# Fitting a nanobody to ribosomal protein uL11

How do you bind a surface where acids, bases and greasy side chains sit side by side? Each polar group that a binder buries must give up water, and a charge that suits one patch may clash with the next. This site on large ribosomal subunit protein uL11 poses that problem.

Target sequence: MGDKQSISAQVTGGEASAGPPLGPALGPLGVNIMEVINKINEKTGDFKGMKVPVTVSVDTDTKEWDIEVGIPSASALILKEANITKGTGTAGTEWVADIGMDAVVKVANVKLETSYASEIKSVAKQIIGTCQCLGIKVEGKTPKEITVEVNDGKWDEKLTN

Starting nanobody: QLQLVESGGGLVQPGGSLRLSCEASGFLVRTYAIGWYRQAPGKQRELVAYILVSYLTNYADSVKGRFTISRDNAKNTVYLQMNSLRPEDTAIYYCAKLRRRSGEYEASYWGKGTPVTVSS

Backbone model:
Amino acid sequence: MGDKQSISAQVTGGEASAGPPLGPALGPLGVNIMEVINKINEKTGDFKGMKVPVTVSVDTDTKEWDIEVGIPSASALILKEANITKGTGTAGTEWVADIGMDAVVKVANVKLETSYASEIKSVAKQIIGTCQCLGIKVEGKTPKEITVEVNDGKWDEKLTN
Amino acid sequence: QLQLVESGGGLVQPGGSLRLSCEASGFLVRTYAIGWYRQAPGKQRELVAYILVSYLTNYADSVKGRFTISRDNAKNTVYLQMNSLRPEDTAIYYCAKLRRRSGEYEASYWGKGTPVTVSS
């Protein structure tokens, strides 16, 4: 019965390479490194440009391997929607981007894919809270302002399961 | 105001292929999970495949390896490529907007359906 060895790494979607950390980790396992890299880039293409957790599992007897792509962090997903690479260093005083409520819903639905929580409105408020830390406005309003509207039910048409 | 319009169904011989389309209006397909279901005469509607917002996909065991779900965000359309069709694939195929409740996906809005017949 063969052992499975797992290699976990953060990759930039679509831009994995045979260099560190993947090459040195995969080399001793006897797999075709370039085949693994190509498959990672194929599976992470939808996350191009953002850090994505991947896990490569290798059966050390058969040399068969498989790739599991994880879900990016809320911050990474929000930055992608805002089309920026990093948030503010001065939250509360500097605003570096603006996203729509549809983007908030999109990110919330991605996070719900791995959640037992069934309340999209609650997850959306968490996403809006992360926007505060990143310096990102929602619908042209600060996260504090838009949270008041969400609590008042103004966005329930988009935020009801 | 929401609308899902399926197309691409028809009559095909066993071993043949069809590509179903589901064009959405009133919402963005990139924002929600979208699924294909089918209903054969006298049977319950069953899940065939779905695609998540993250592009992860899921397939019923009976179609795995033969059917492929995909999404074109620019056209606001979801596709089901059906290869190696069998007579048991004969059904009305429905597109659905999905929601997540209690850790599971369920249909929240249905299209009208497109009939597929696989027959000699």
């Amino acid at each position: 019965m063969g052992d499975k060895q797992s290699i976990s790494a953060q990759v930039t979607g679509g831009e994995a390479s045979a260099g560190p950390p993947l090459g040195p980790a995969l080399g001793p396992l006897g797999v075709n490194i370039m085949e693994v890299i190509n498959k990672i880039n194929e599976k992470t293409g939808d996350f191009k440009g953002m850090k994505v957790p991947v896990t490569v599992s290798v059966d050390t007897d058969t040399k068969e391997w498989d790739i599991e792509v994880g879900i990016p962090s809320a911050s990474a997903l929000i930055l992608k929607e805002a089309n920026i690479t990093k948030g503010t260093g001065t939250a509360g005083t500097e605003w570096v981007a603006d996203i729509g409520m549809d983007a908030v819903v999109k990110v919330a639905n991605v996070k719900l894919e791995t959640s037992y929580a069934s309340e999209i409105k609650s997850v959306a408020k968490q996403i809006i809270g992360t926007c505060q830390c990143l310096g990102i406005k929602v619908e042209g309003k600060t996260p504090k302002e838009i949270t008041v509207e969400v609590n008042d039910g103004k966005w329930d048409e988009k935020l009801t399961n | 105001q929401l609308q899902l319009v399926e197309s691409g169904g028809g009559l095909v011989q066993p071993g043949g292929s069809l590509r179903l389309s589901c064009e959405a209006s009133g919402f963005l397909v990139r924002t929600y999970a979208i699924g294909w279901y089918r209903q054969a005469p006298g049977k319950q509607r069953e899940l065939v495949a779905y695609i998540l917002v993250s592009y992860l996909t899921n397939y019923a065991d009976s179609v795995k390896g033969r059917f492929t779900i995909s999404r074109d965000n620019a056209k606001n359309t979801v596709y089901l490529q059906m290869n190696s069709l069998r007579p048991e694939d004969t059904a009305i195929y429905y597109c659905a907007k999905l929601r997540r409740r209690s850790g599971e996906y369920e249909a929240s809005y249905w299209g009208k359906g497109t009939p597929v017949t696989v027959s000699s």

Numbering runs sequentially along each chain and follows no antibody scheme. All structures and binding outcomes here are computed estimates, and none has been measured.

In the starting model, the binder's CDR1 and CDR2 loops lie along a target helix bearing Val105, Lys106, Asn109, Val110 and Glu113. CDR2 also reaches target Asp46 in a loop, while CDR3 meets the end of the helix and the target's terminal Asn161.

## CDR1 and CDR2 along the helix

Problem 1. Estimate whether Thr31Ser/Leu52His improves, impairs or maintains binding.

Solution. It likely impairs it. Binder Thr31 rests against target Lys106, and binder Leu52 against target Glu113. Both replacements are more polar and may cover these long side chains less well, but the variant has no reliable pose to confirm that.

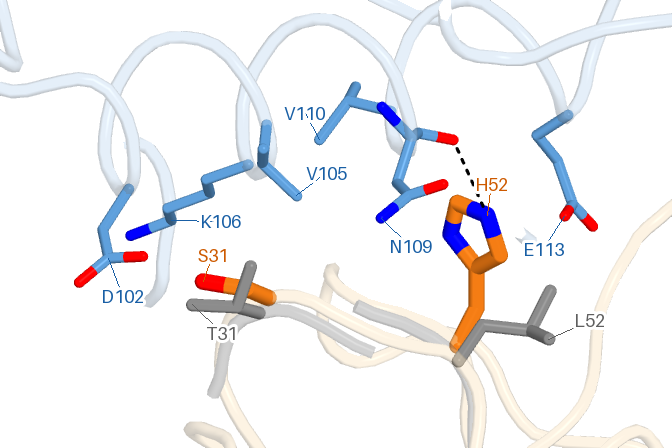
Thr31Ser/Leu52His near target Lys106, Asn109 and Glu113, with old side chains gray, new ones orange and target residues blue. Dashes in these pictures mark polar contacts in a single prediction; the text counts only contacts that most of the models share.

Problem 2. Quickly, does Leu52Tyr/Tyr55Asn make the nanobody bind better?

Solution. No, it is predicted to bind worse. The mutations add bulk beside target Glu113 and remove the ring lying against target Asp46. The variant cannot be placed with confidence, and either change could be responsible.

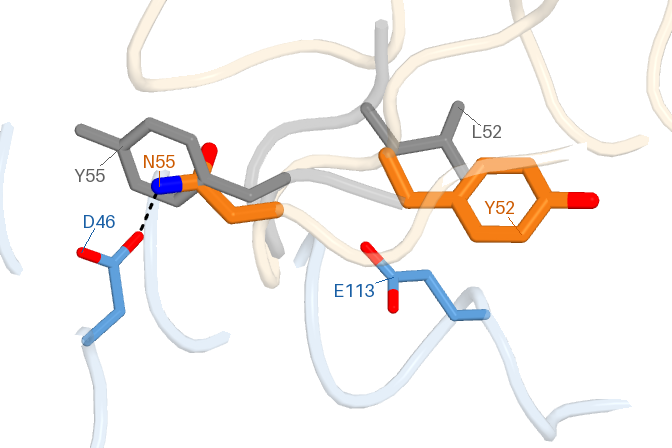
Leu52Tyr/Tyr55Asn with target Asp46 and Glu113.

Problem 3. Is binding impaired by Ser54Gly?

Solution. No, predicted binding is preserved. Binder Ser54 hydrogen-bonds to target Glu113 through both its hydroxyl and its backbone. Glycine keeps the backbone bond, which suggests that the hydroxyl is dispensable. With no gain, the starting design stays.

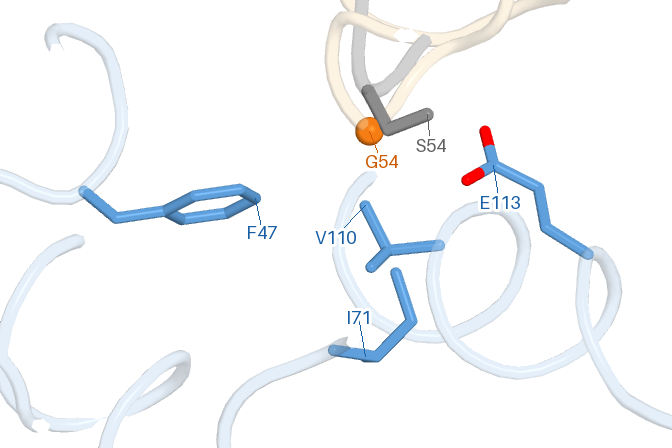
Ser54Gly among target Phe47, Ile71, Val110 and Glu113.

## CDR2 between strand and helix

Problem 4. Is Leu56Arg an improvement or a regression over the best design so far?

Solution. A predicted improvement, and it is carried forward. Binder Leu56 has no lasting contact, whereas arginine hydrogen-bonds to the backbone of target Val69, in a strand. Its length and hydrogen-bond donors probably let it use a backbone oxygen that leucine cannot.

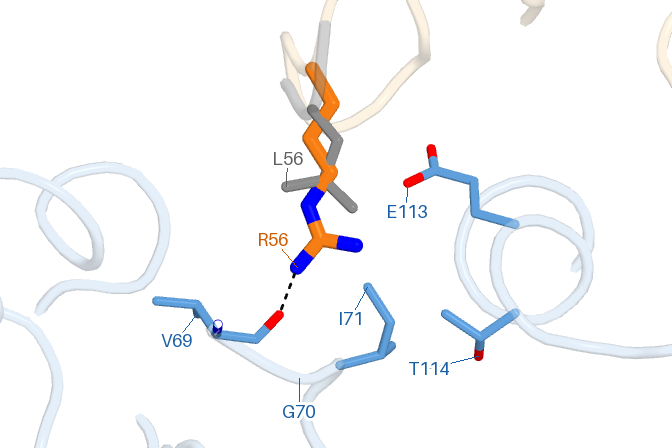
Leu56Arg beside target Val69, Gly70 and Ile71.

Problem 5. Frankly, is Thr31Gln/Arg56Phe bad news for binding?

Solution. Yes, predicted binding suffers greatly. Binder Thr31 nestles against target Val105 and Lys106, where glutamine may fit poorly, and phenylalanine cannot supply arginine's hydrogen bond to target Val69. No trustworthy pose emerges, so both explanations are inferences.

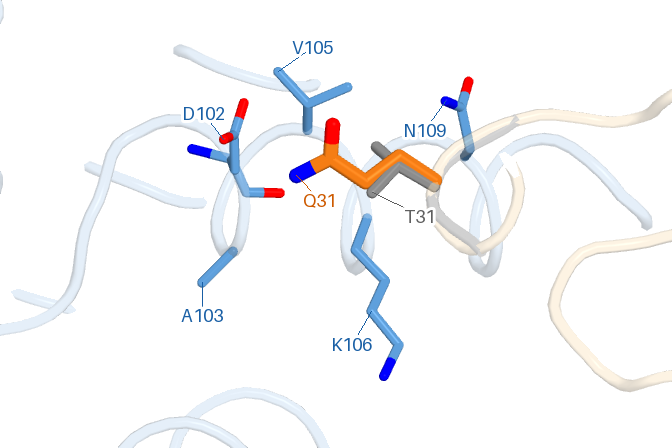
Thr31Gln, laid onto the earlier design's pose, near target Val105, Lys106 and Asn109.

Problem 6. Claim: Ser54Asp binds better than the best design so far. Agree or disagree?

Solution. Disagree; it is predicted to bind far worse. Binder Ser54 now touches target Phe47 while bonding to target Glu113. The variant's placement is uncertain, but aspartate would presumably bring a negative charge up against that glutamate.

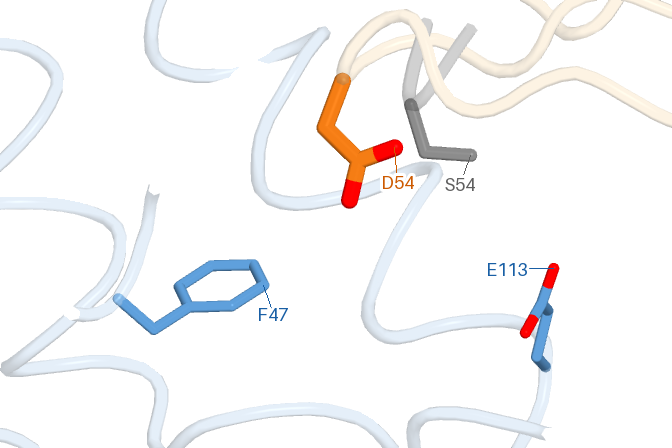
Ser54Asp with target Phe47 and Glu113.

## Around the Asp46 loop and the helix face

Problem 7. Estimate whether Tyr55Phe/Tyr105Phe improves, impairs or maintains binding.

Solution. It likely impairs it. Each mutation removes a hydroxyl. Binder Phe55 still lies against target Asp46, while binder residue 105, in CDR3, loses its faint contact with target Leu112 and Glu113. These small changes do not clearly explain the decline.

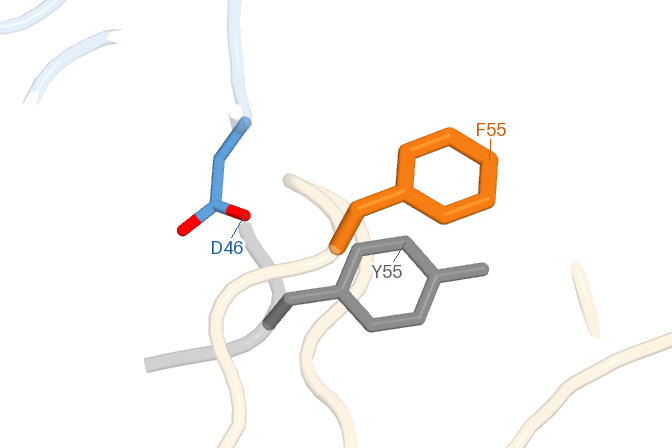
Tyr55Phe beside target Asp46.

Problem 8. A quick one: does Arg30Ser/Tyr55Arg make the nanobody bind better?

Solution. Yes, predicted binding goes up, and both mutations are kept. Binder Arg30 holds a positive charge near target Lys106, which neutral serine merely grazes. Binder Arg55 keeps tyrosine's contact with target Asp46 and adds a salt bridge. Less repulsion and more attraction could both help, though this trial cannot separate them.

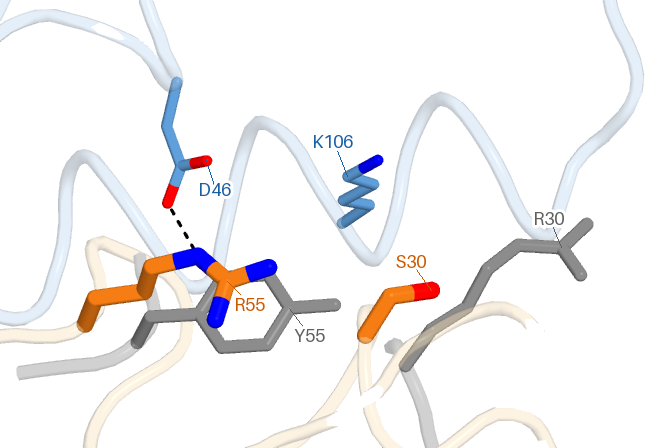
Arg30Ser/Tyr55Arg with target Lys106 and Asp46.

Problem 9. Is binding impaired by Tyr32Thr?

Solution. Yes, it is computed to be impaired. Binder Tyr32 leans on target Val105, while threonine only brushes target Asn109. Binder Thr31 loses its contact with that valine too. The large ring probably helps CDR1 cover this hydrophobic spot.

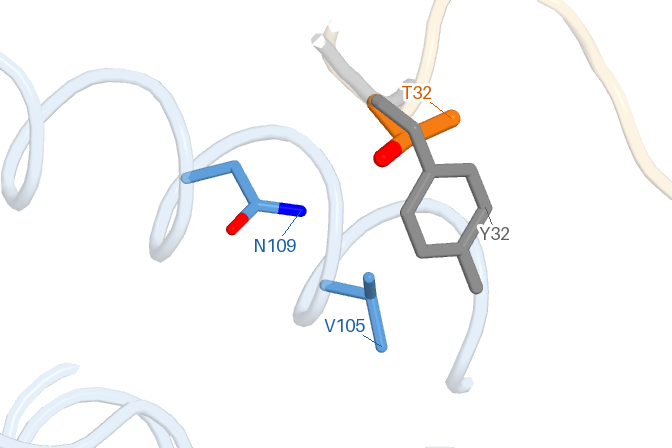
Tyr32Thr with target Val105 and Asn109.

## Side chains across CDR2 and CDR1

Problem 10. Is Ser54Met/Arg56Leu an improvement or a regression over the best design so far?

Solution. A large predicted regression. Binder Met54 touches target Phe47 and Val110 but gives up serine's hydrogen bonds to target Glu113. Binder Leu56 loses arginine's hold on target Val69 and Ile71. The salt bridge from binder Arg55 also goes, as does the backbone bond from binder Gly103 to target Tyr116. New hydrophobic contact apparently cannot repay these losses.

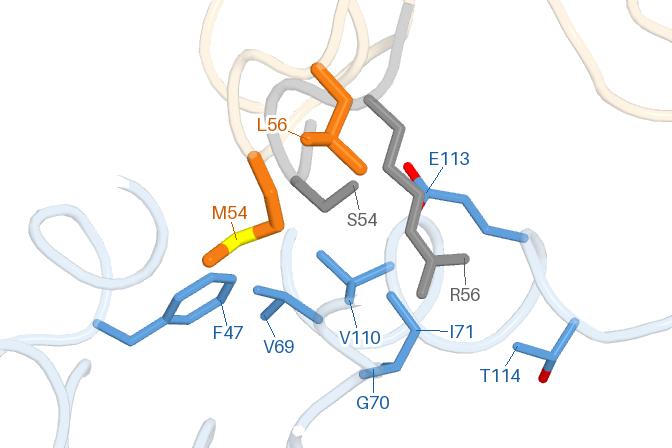
Ser54Met/Arg56Leu among target Phe47, Val69, Ile71, Val110 and Glu113.

Problem 11. Honestly, is Val53Lys bad news for binding?

Solution. Yes, modelled binding suffers badly. Binder Val53 sits against target Val110, with its backbone bonded to target Glu113. Lysine yields no dependable pose, plausibly because a long, charged side chain fits poorly against this nonpolar patch.

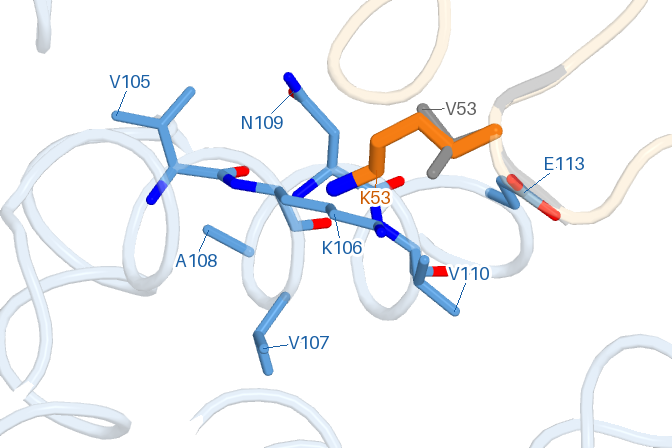
Val53Lys, laid onto the earlier design's pose, near target Lys106, Val110 and Glu113.

Problem 12. Claim: Ser30Tyr/Ser102Arg binds better than the best design so far. Agree or disagree?

Solution. Disagree; it is predicted to be about equal, and is not kept. Binder Tyr30 makes fuller contact with target Lys106, while binder Arg102, like serine, only skims target Tyr116. Binder Leu28 gains contact with target Asp102, and binder Tyr32 bonds to the backbone of target Lys158, but binder Thr31 leaves target Val105. Added contacts need not bring a net benefit.

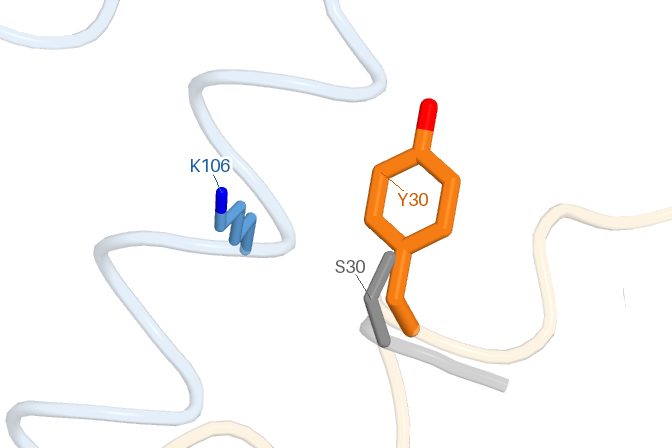
Ser30Tyr beside target Lys106.

Problem 13. Estimate whether Thr31Tyr/Ser54Val improves, impairs or maintains binding.

Solution. It likely impairs it. Binder Tyr31 trades target Val105 for Asp102, keeping its contacts with target Lys106 and Asn109. Binder Val54 meets target Phe47 and Val110 but no longer bonds to Glu113, and binder Arg55 sits less snugly on target Asp46. The resemblance to the methionine variant points to position 54, though neither trial isolates it.

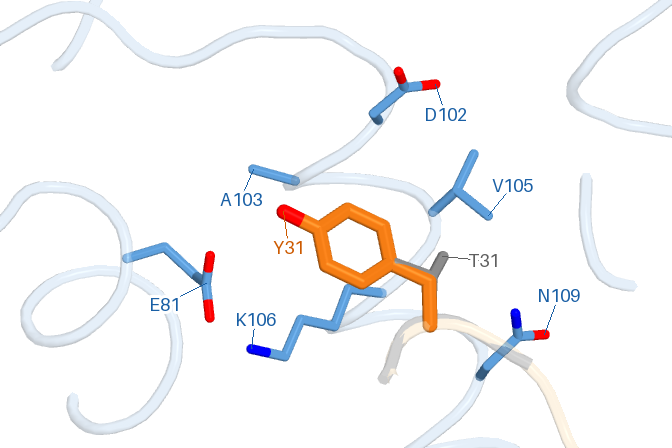
Thr31Tyr near target Asp102, Val105, Lys106 and Asn109.

Problem 14. Briefly, does Arg55Leu/Arg56Leu make the nanobody bind better?

Solution. No, it is expected to bind far worse. Binder Leu55 scarcely reaches target Asp46 and cannot form the salt bridge, while binder Leu56 lets go of target Val69 and Ile71. Binder Arg100 also loses its close fit against target Leu112. This edge of the site seems to reward long, polar side chains.

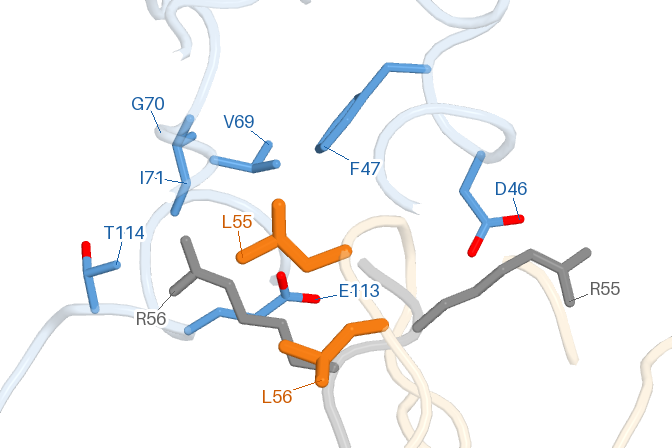
Arg55Leu/Arg56Leu with target Asp46, Val69 and Ile71.

Problem 15. Is binding impaired by Tyr32Leu/Arg56Trp?

Solution. Yes, severely, in the prediction. The binder loses the ring that covers target Val105 and the arginine that reaches target Val69 and Ile71. Rigid, bulky tryptophan is probably a poor substitute for flexible arginine, but the pose is too uncertain to assign blame.

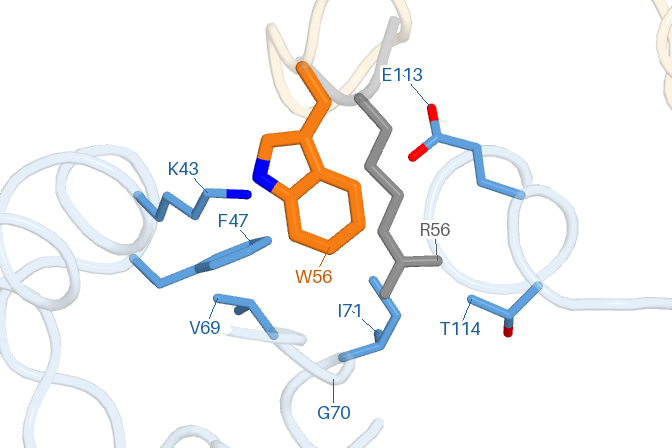
Arg56Trp near target Phe47, Val69 and Ile71.

## CDR3, the Tyr116 loop and the target's tail

Problem 16. Is Arg99Ala/Tyr105Phe an improvement or a regression over the best design so far?

Solution. A predicted regression. Binder Ala99 retains arginine's contact with target Asn161. Binder Phe105 still grazes target Glu113 but no longer Leu112, against which binder Arg100 also stops resting. The contacts explain little, although Tyr105Phe has now appeared in two poorer variants, so its lost hydroxyl may matter.

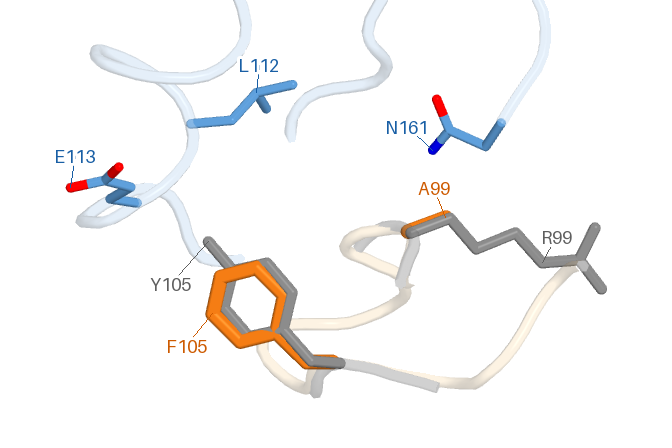
Arg99Ala/Tyr105Phe with target Leu112, Glu113 and Asn161.

Problem 17. Plainly put, is Ser102Tyr/Gly103Ser bad news for binding?

Solution. No, the prediction is neutral, and the best design so far stands. Binder residue 102 moves from brushing target Tyr116 to resting on target Ser118. Binder Ser103 loses glycine's backbone bond to target Tyr116, only skimming it and Ser115, and binder Arg100 eases off target Leu112. Gains and losses may cancel.

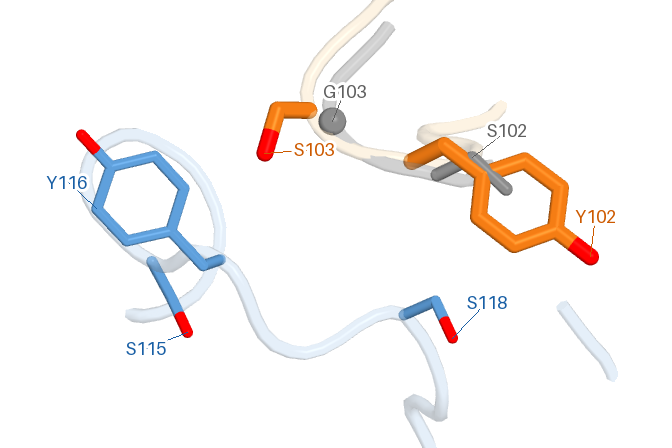
Ser102Tyr/Gly103Ser with target Ser115, Tyr116 and Ser118.

Problem 18. Claim: Arg99Leu/Gly103Asn binds better than the best design so far. Agree or disagree?

Solution. Agree; it is predicted to bind better, and both mutations are kept. Binder Leu99 preserves the contact with target Asn161, though binder Arg100 no longer rests on target Leu112. Binder Asn103 gives up glycine's backbone bond, lies against target Tyr116 and Ala117, and hydrogen-bonds to the latter's backbone. An amide suits exposed loop backbone and may explain the gain, but neither mutation is tried alone.

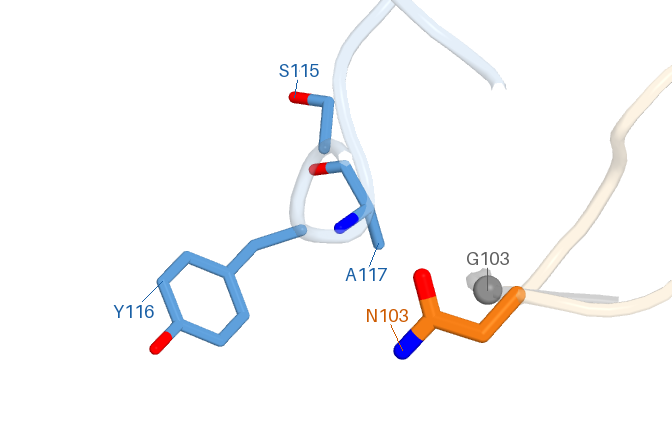
Gly103Asn with target Ser115, Tyr116 and Ala117.

## The whole interface

The best design overall carries Arg30Ser/Tyr55Arg/Leu56Arg/Arg99Leu/Gly103Asn. It is predicted to bind far better than the start, with moderate confidence in the modelled interface.

Final sequence: QLQLVESGGGLVQPGGSLRLSCEASGFLVSTYAIGWYRQAPGKQRELVAYILVSRRTNYADSVKGRFTISRDNAKNTVYLQMNSLRPEDTAIYYCAKLLRRSNEYEASYWGKGTPVTVSS

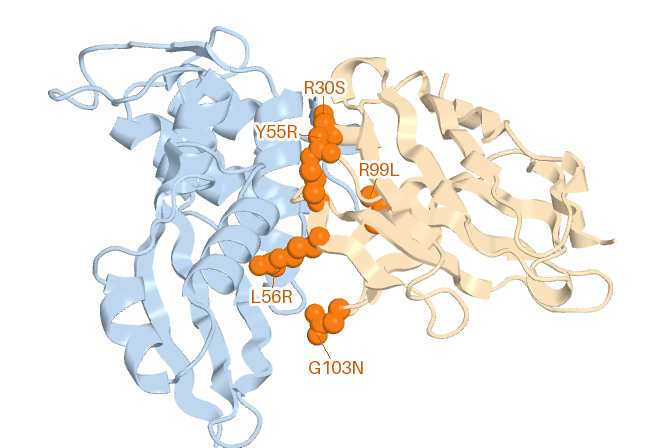
The final complex, with the target pale blue, the binder pale orange and side chains that differ from the start as orange spheres.

So what does this target want? The predictions favor a CDR2 whose backbone hydrogen-bonds to target Glu113, with binder Leu52 against that glutamate, compact Val53 on the helix, and small serine or glycine at position 54. Beside these they favor arginine at binder position 56, reaching the backbone of target Val69, and probably at 55, pairing with target Asp46.

In CDR1, they favor Thr31 and aromatic Tyr32 over target Val105, with an uncharged residue 30 near target Lys106. In CDR3, the preferred design has Arg100 and Asn103 bonding to target backbone and Leu99 against target Asn161, and it retains binder Tyr105. Many of these preferences rest on paired mutations, and Arg100 is never varied.

The predictions argue most directly against aspartate at binder position 54, lysine at 53 and threonine at 32. From paired mutations, they also discourage larger nonpolar residues at 54 and hydrophobic replacements for the CDR2 arginines. Overall, they favor nonpolar contact over the helix's valines, with hydrogen-bond donors facing the target's acids and exposed backbone.